Researcher: The target is the toxin CcdB from Burkholderiales: MARFDVYANPGKHATTTPYLLNVQSDLLDDLGSCVVIPLRRLSDFPNVKLSAHLTPVFEINGENYLLETPKLGAVPRRVLKHAVASLTHEHAKITAALDFLFHGY
The starting design is a 90-residue minibinder: SDEDLDELLRIAAEVFRELLAEIREEHRDSGMPNAELALELAERARAYFEERGYPERAIELATDPPGHIIALANGKMTRAEVIEAYRESQ
Where do they meet?

Modeller: Binder helix 2 lies against target V23, L28, V35, L72 and F102. Helix 4 hydrogen-bonds to the backbone of target P70 and, through binder N74, to that of target L101 and F102. Binder E88 forms a salt bridge with target R40. Every verdict on binding comes from a predicted interface, so structures and outcomes alike are computed, not measured.

Researcher: What do the binder swaps N34->T, E36->L and L37->V do together?

Modeller: They score far below the start. No reliable pose emerges, so the new contacts are unknown. Originally, N34 hydrogen-bonds to target L98 and D99, E36 bonds to target S25, and L37 rests on target F102. The loss cannot be assigned to one swap.

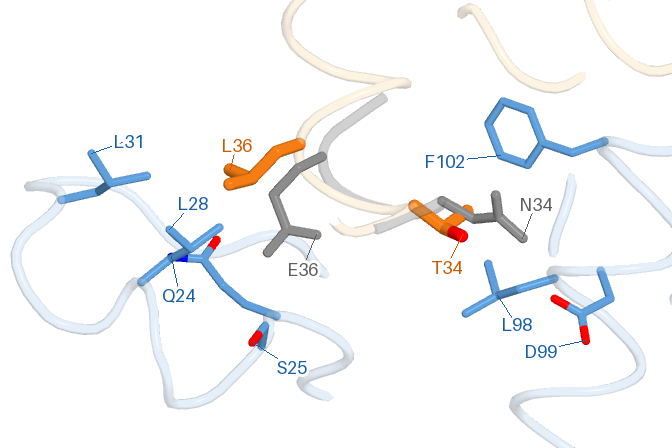
E36->L and N34->T overlaid on the earlier pose, with old side chains gray, new ones orange, and target residues including S25, L28 and D99 blue. Each close-up shows one of several predicted models, with close polar atoms joined by dashes; some don't hold up in repeat predictions, and the text doesn't count them.

Researcher: And A38->V, L39->H and I70->V?

Modeller: This trial also ranks far lower, with no dependable placement. A38 originally touches target L72, L39 meets target V35 and A74, and I70 meets target L101 and F102. These nonpolar contacts may be sensitive to shape or polarity.

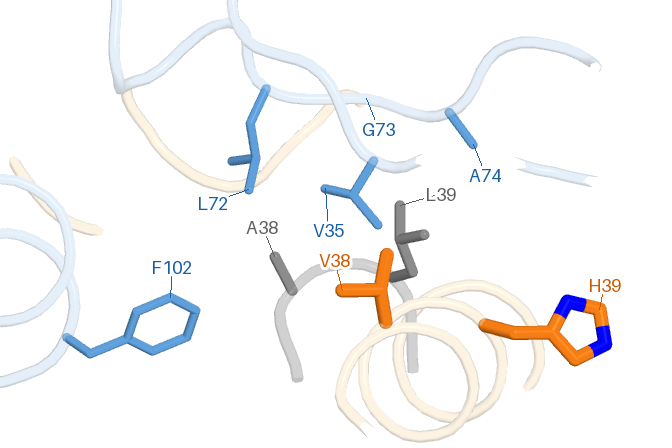
L39->H and A38->V overlaid on the earlier pose, near target V35, L72 and A74.

Researcher: What about H68->L, in helix 4?

Modeller: The modelled interface improves greatly, and this becomes the working design. Leucine keeps histidine's backbone bond to target P70 and its packing against target P70 and K71. Binder P66 now touches target G73, binder G67 pairs with target L72's backbone, and binder E88 bridges to target K71, although binder E36 loses its bond to target S25. Leucine may fit this loop better, letting the neighbouring backbone settle.

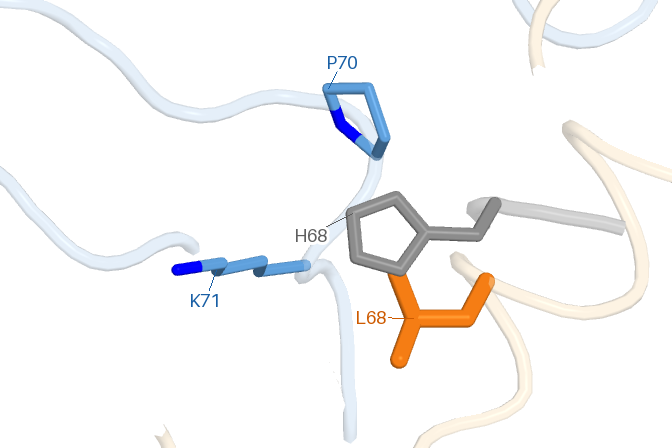
H68->L beside target P70 and K71.

Researcher: How does L41->K fare in helix 2?

Modeller: Predicted affinity is much lower. Leucine only grazes target F102, and lysine makes no lasting contact. Binder L37 also leaves target F102, and binder P66 leaves target G73, so L41 may support the interface from behind.

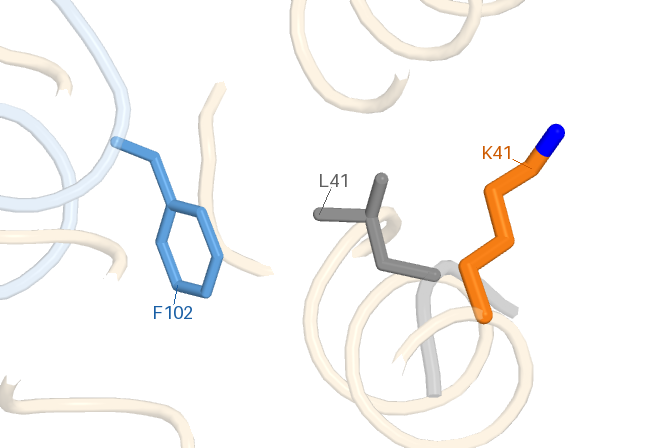
L41->K near target F102.

Researcher: Suppose N34->D comes with A47->R?

Modeller: The pair ranks higher and joins the working design. Aspartate stays against target F102, but gives up packing on target L98 and trades a hydrogen bond to target D99 for a close like charge. R47, like the alanine, has no stable target contact. Binder R24 and E36 gain hydrogen bonds to target H103 and S25 respectively, and binder A38 meets target F102. Those gains may outweigh the repulsion, though neither swap can take sole credit.

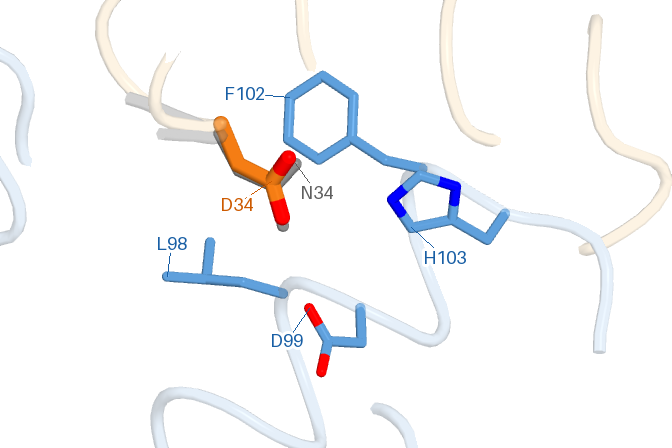
N34->D among target L98, D99, F102 and H103.

Researcher: What about S1->G, D4->E and E14->P?

Modeller: They are expected to hurt. These positions, in and just before helix 1, hold no steady target contact either way, so contacts do not explain it.

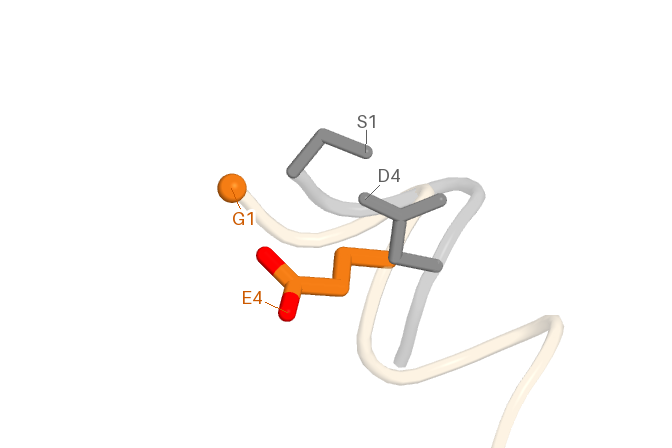
S1->G and D4->E, with no target residue close enough to draw.

Researcher: And L8->F with E40->L?

Modeller: That scores below the working design. Neither position, in helices 1 and 2, engages the target before or after. Yet binder A35, P66 and K76 lose contacts with target V23, G73 and G104 respectively, suggesting an indirect effect through helix packing.

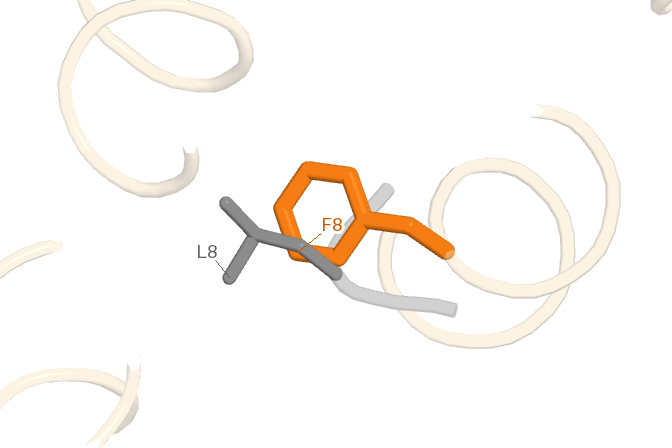
L8->F, with no target residue nearby.

Researcher: What happens with E36->L, N74->F and E88->N?

Modeller: The modelled interface deteriorates sharply. L36 touches target L28 instead of bonding to target S25. F74 merely brushes the target and cannot make asparagine's hydrogen bonds to the backbone of target L101 and F102. N88 replaces salt bridges to target R40 and K71 with a backbone hydrogen bond to R40. Losing these polar links together plausibly explains the drop.

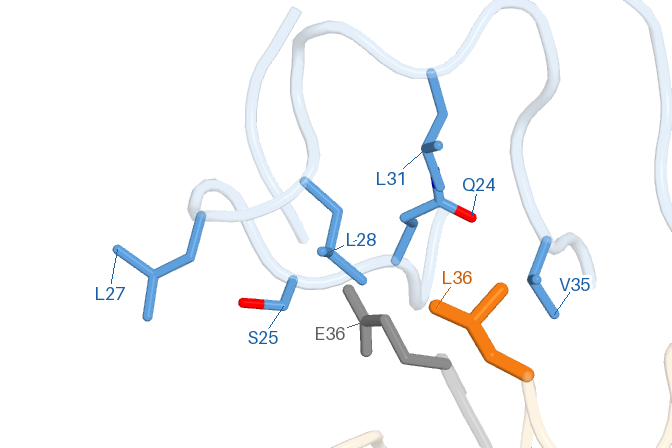
E36->L near target Q24, S25 and L28.

Researcher: How about D34->Y with L68->S?

Modeller: Predicted affinity is lower. Tyrosine removes the like-charge pairing, hydrogen-bonds to target D99 and spreads across target L98, F102 and H103. Serine keeps the backbone bond to target P70 but exchanges packing there for another hydrogen bond. Binder A38, K76 and E88 lose links to target F102, G104 and K71 respectively, which may offset the additions.

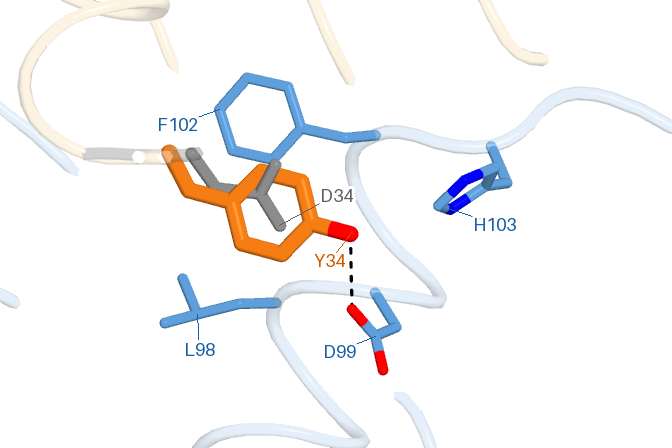
D34->Y beside target L98, D99, F102 and H103.

Researcher: And the aromatic swaps L37->Y, L68->W and I70->Y?

Modeller: They rank far lower, and the binder's position becomes uncertain. In the working design, L68 lies on target P70, while L37 and I70 both meet target F102. The larger rings may not fit those spaces.

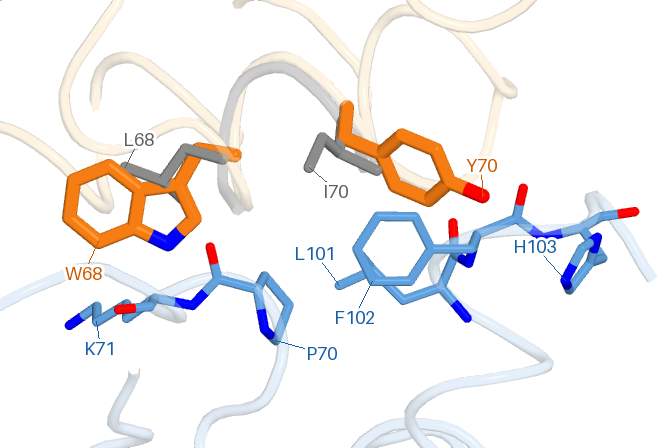
L68->W and I70->Y overlaid on the earlier pose, near target P70, L101 and F102.

Researcher: What do G67->N and L68->D do?

Modeller: They are expected to hurt badly, and give no trustworthy pose. G67 and L68 pair backbone to backbone with target L72 and P70. A side chain at 67 could crowd that approach, and aspartate would put a charge where leucine touches proline.

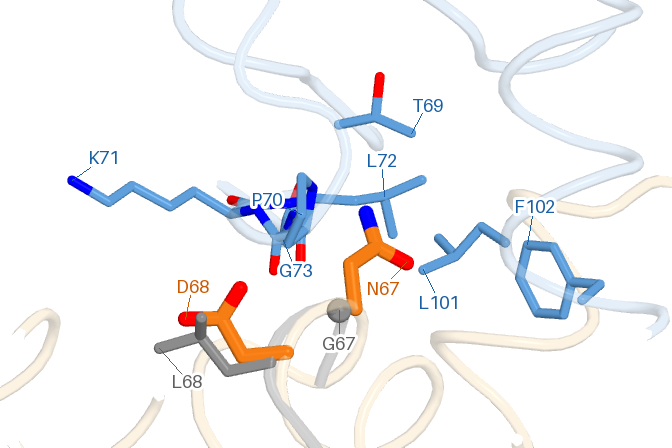
L68->D and G67->N overlaid on the earlier pose, near target P70, K71 and L72.

Researcher: And D64->H, in helix 3?

Modeller: The ranking is essentially unchanged, so the working design stays. Neither side chain keeps a contact with the target.

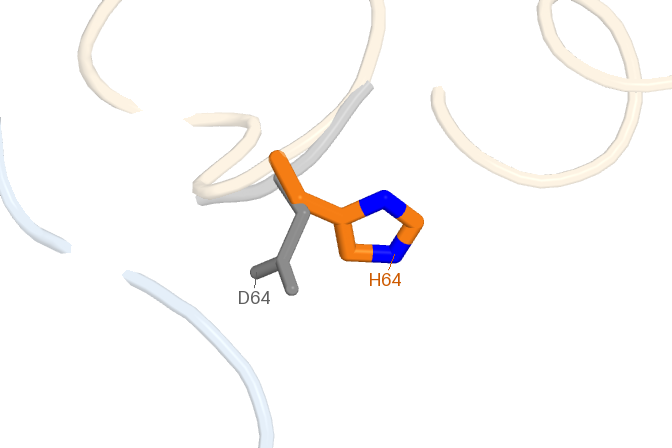
D64->H, with no target residue in range.

Researcher: What about A35->I with E36->H?

Modeller: The pair scores far below the working design. Isoleucine keeps alanine's contact with target V35 but meets target L98 instead of V23. Histidine leans on target L28 and drops the bond to target S25. Binder D34 gains contact with target H103 and binder L68 with target K71, but binder L37 leaves target F102. The added bulk may unseat helix 2.

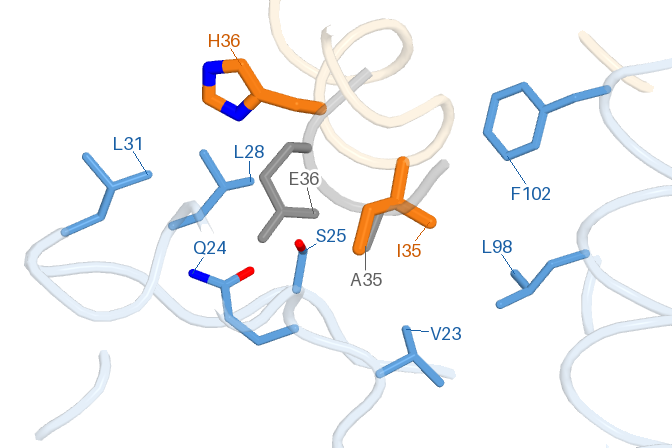
A35->I and E36->H near target V23, S25, L28 and L98.

Researcher: Does the charge reversal R57->E matter?

Modeller: Predicted affinity stays about level, and the swap is not kept. This helix 3 position has no lasting target partner with either charge.

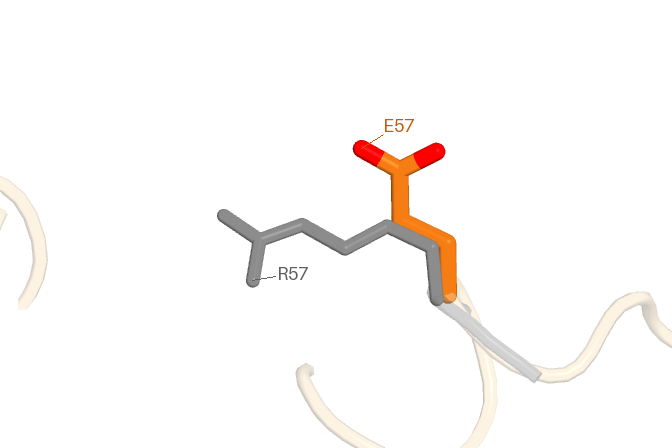
R57->E, with no target residue close by.

Researcher: And E14->P alone?

Modeller: It ranks lower, so it could account for the earlier drop alongside S1->G and D4->E. Neither residue engages the target. Proline lacks the backbone hydrogen a helix needs, and probably disturbs helix 1.

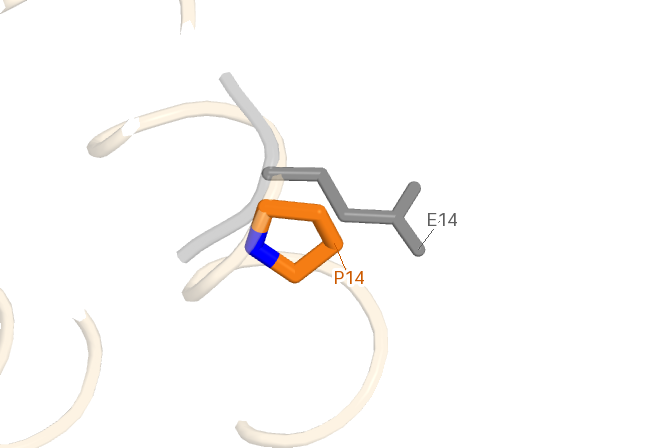
E14->P, with no target residue near enough to show.

Researcher: How do L39->F and K76->A fare?

Modeller: The modelled interface deteriorates. Phenylalanine extends from target V35 to G73 and A74. Alanine, in a binder loop, keeps target F100 and adds L54, but loses lysine's bond to the backbone of target G104. The binder shifts, gaining contacts with target H103 and L54 while its A35 leaves target V23 and its L37 leaves target F102. The extra packing seems not to repay that move.

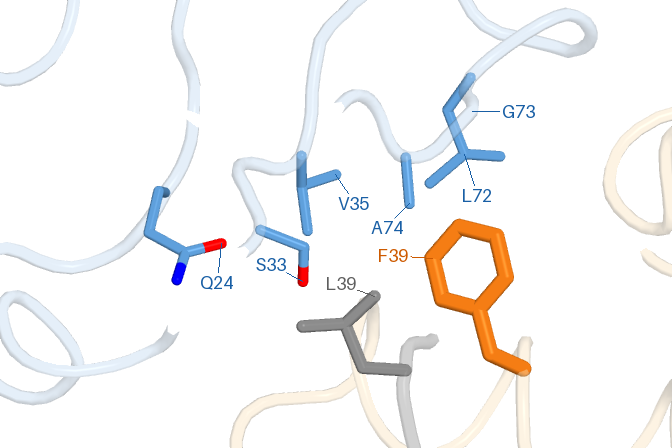
L39->F near target V35, G73 and A74.

Researcher: What does D34->Y do by itself?

Modeller: Predicted affinity is far lower. Tyrosine keeps target F102, adds L98 and hydrogen-bonds to target D99 and H103. However, binder R24 loses its bond to target H103, and binder P66 and G67 lose their links to target G73 and L72. The ring may displace more useful contacts. The drop is smaller when L68->S accompanies it, so that earlier trial does not show serine to be harmful.

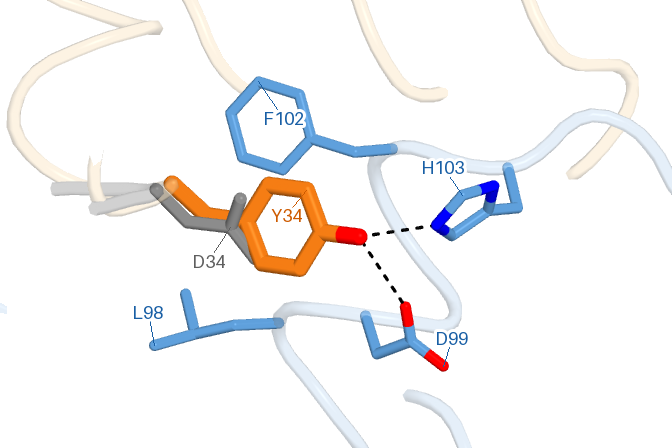
D34->Y with target L98, D99, F102 and H103.

Researcher: And R10->K, I59->V and P65->Y?

Modeller: Together they are expected to help, and all enter the working design. Positions 10 and 59, in helices 1 and 3, have no steady target contact before or after. In the loop, Y65 gives up proline's contact with target K71, while binder Q90 gains a backbone hydrogen bond to target K12. The contacts do not reveal which swap is responsible.

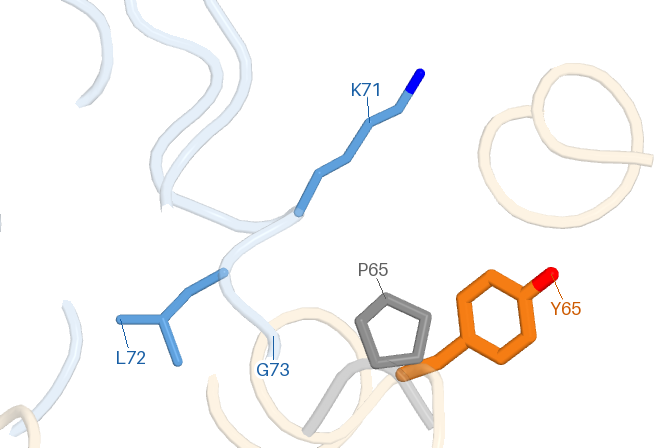
P65->Y near target K71, L72 and G73.

Researcher: What about P66->N?

Modeller: It scores below the working design. Proline rests on target G73, whereas asparagine only skims target L72 and G73, though binder M77 gains contact with target L50. Proline's rigid ring may hold the start of helix 4 against this stretch.

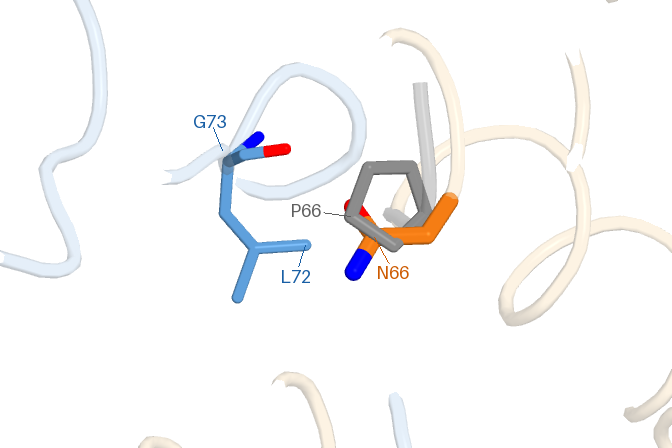
P66->N beside target L72 and G73.

Researcher: Which design ranks highest overall?

Modeller: The one carrying R10->K, N34->D, A47->R, I59->V, P65->Y and H68->L. It scores far above the start, and its interface is predicted with confidence.
Its sequence is: SDEDLDELLKIAAEVFRELLAEIREEHRDSGMPDAELALELAERARRYFEERGYPERAVELATDYPGLIIALANGKMTRAEVIEAYRESQ

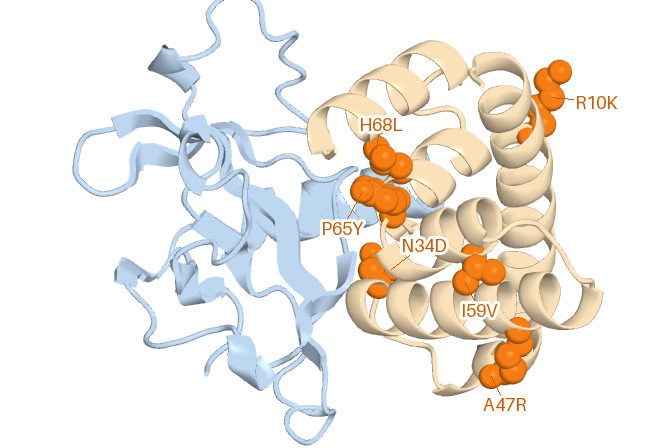
The final complex, with the target pale blue, the binder pale orange and side chains that differ from the start as orange spheres.

Researcher: So what does this target want from a binder?

Modeller: The predictions favor aliphatic side chains on its nonpolar patches: binder L37, A38 and I70 around target F102, with binder L41 nearby, and binder A35 and L39 on target V35. They also favor binder P66, G67 and L68 lying along target P70 to G73, where the backbones pair. Leucine at 68 is the only gain traced to a single swap.

Among polar binder residues, they favor aspartate over tyrosine at 34, an asparagine at 74 to hydrogen-bond to the target's backbone, and glutamates at 36 and 88, the latter pairing with target K71. The evidence for 36, 74 and 88, as for most of the packing positions, comes from combined swaps.

They disfavor proline within helix 1, lysine at 41, asparagine at 66, and the combinations that add bulk to the binding faces of helices 2 and 4. Extra contacts at one position are not expected to help when they cost the fit elsewhere.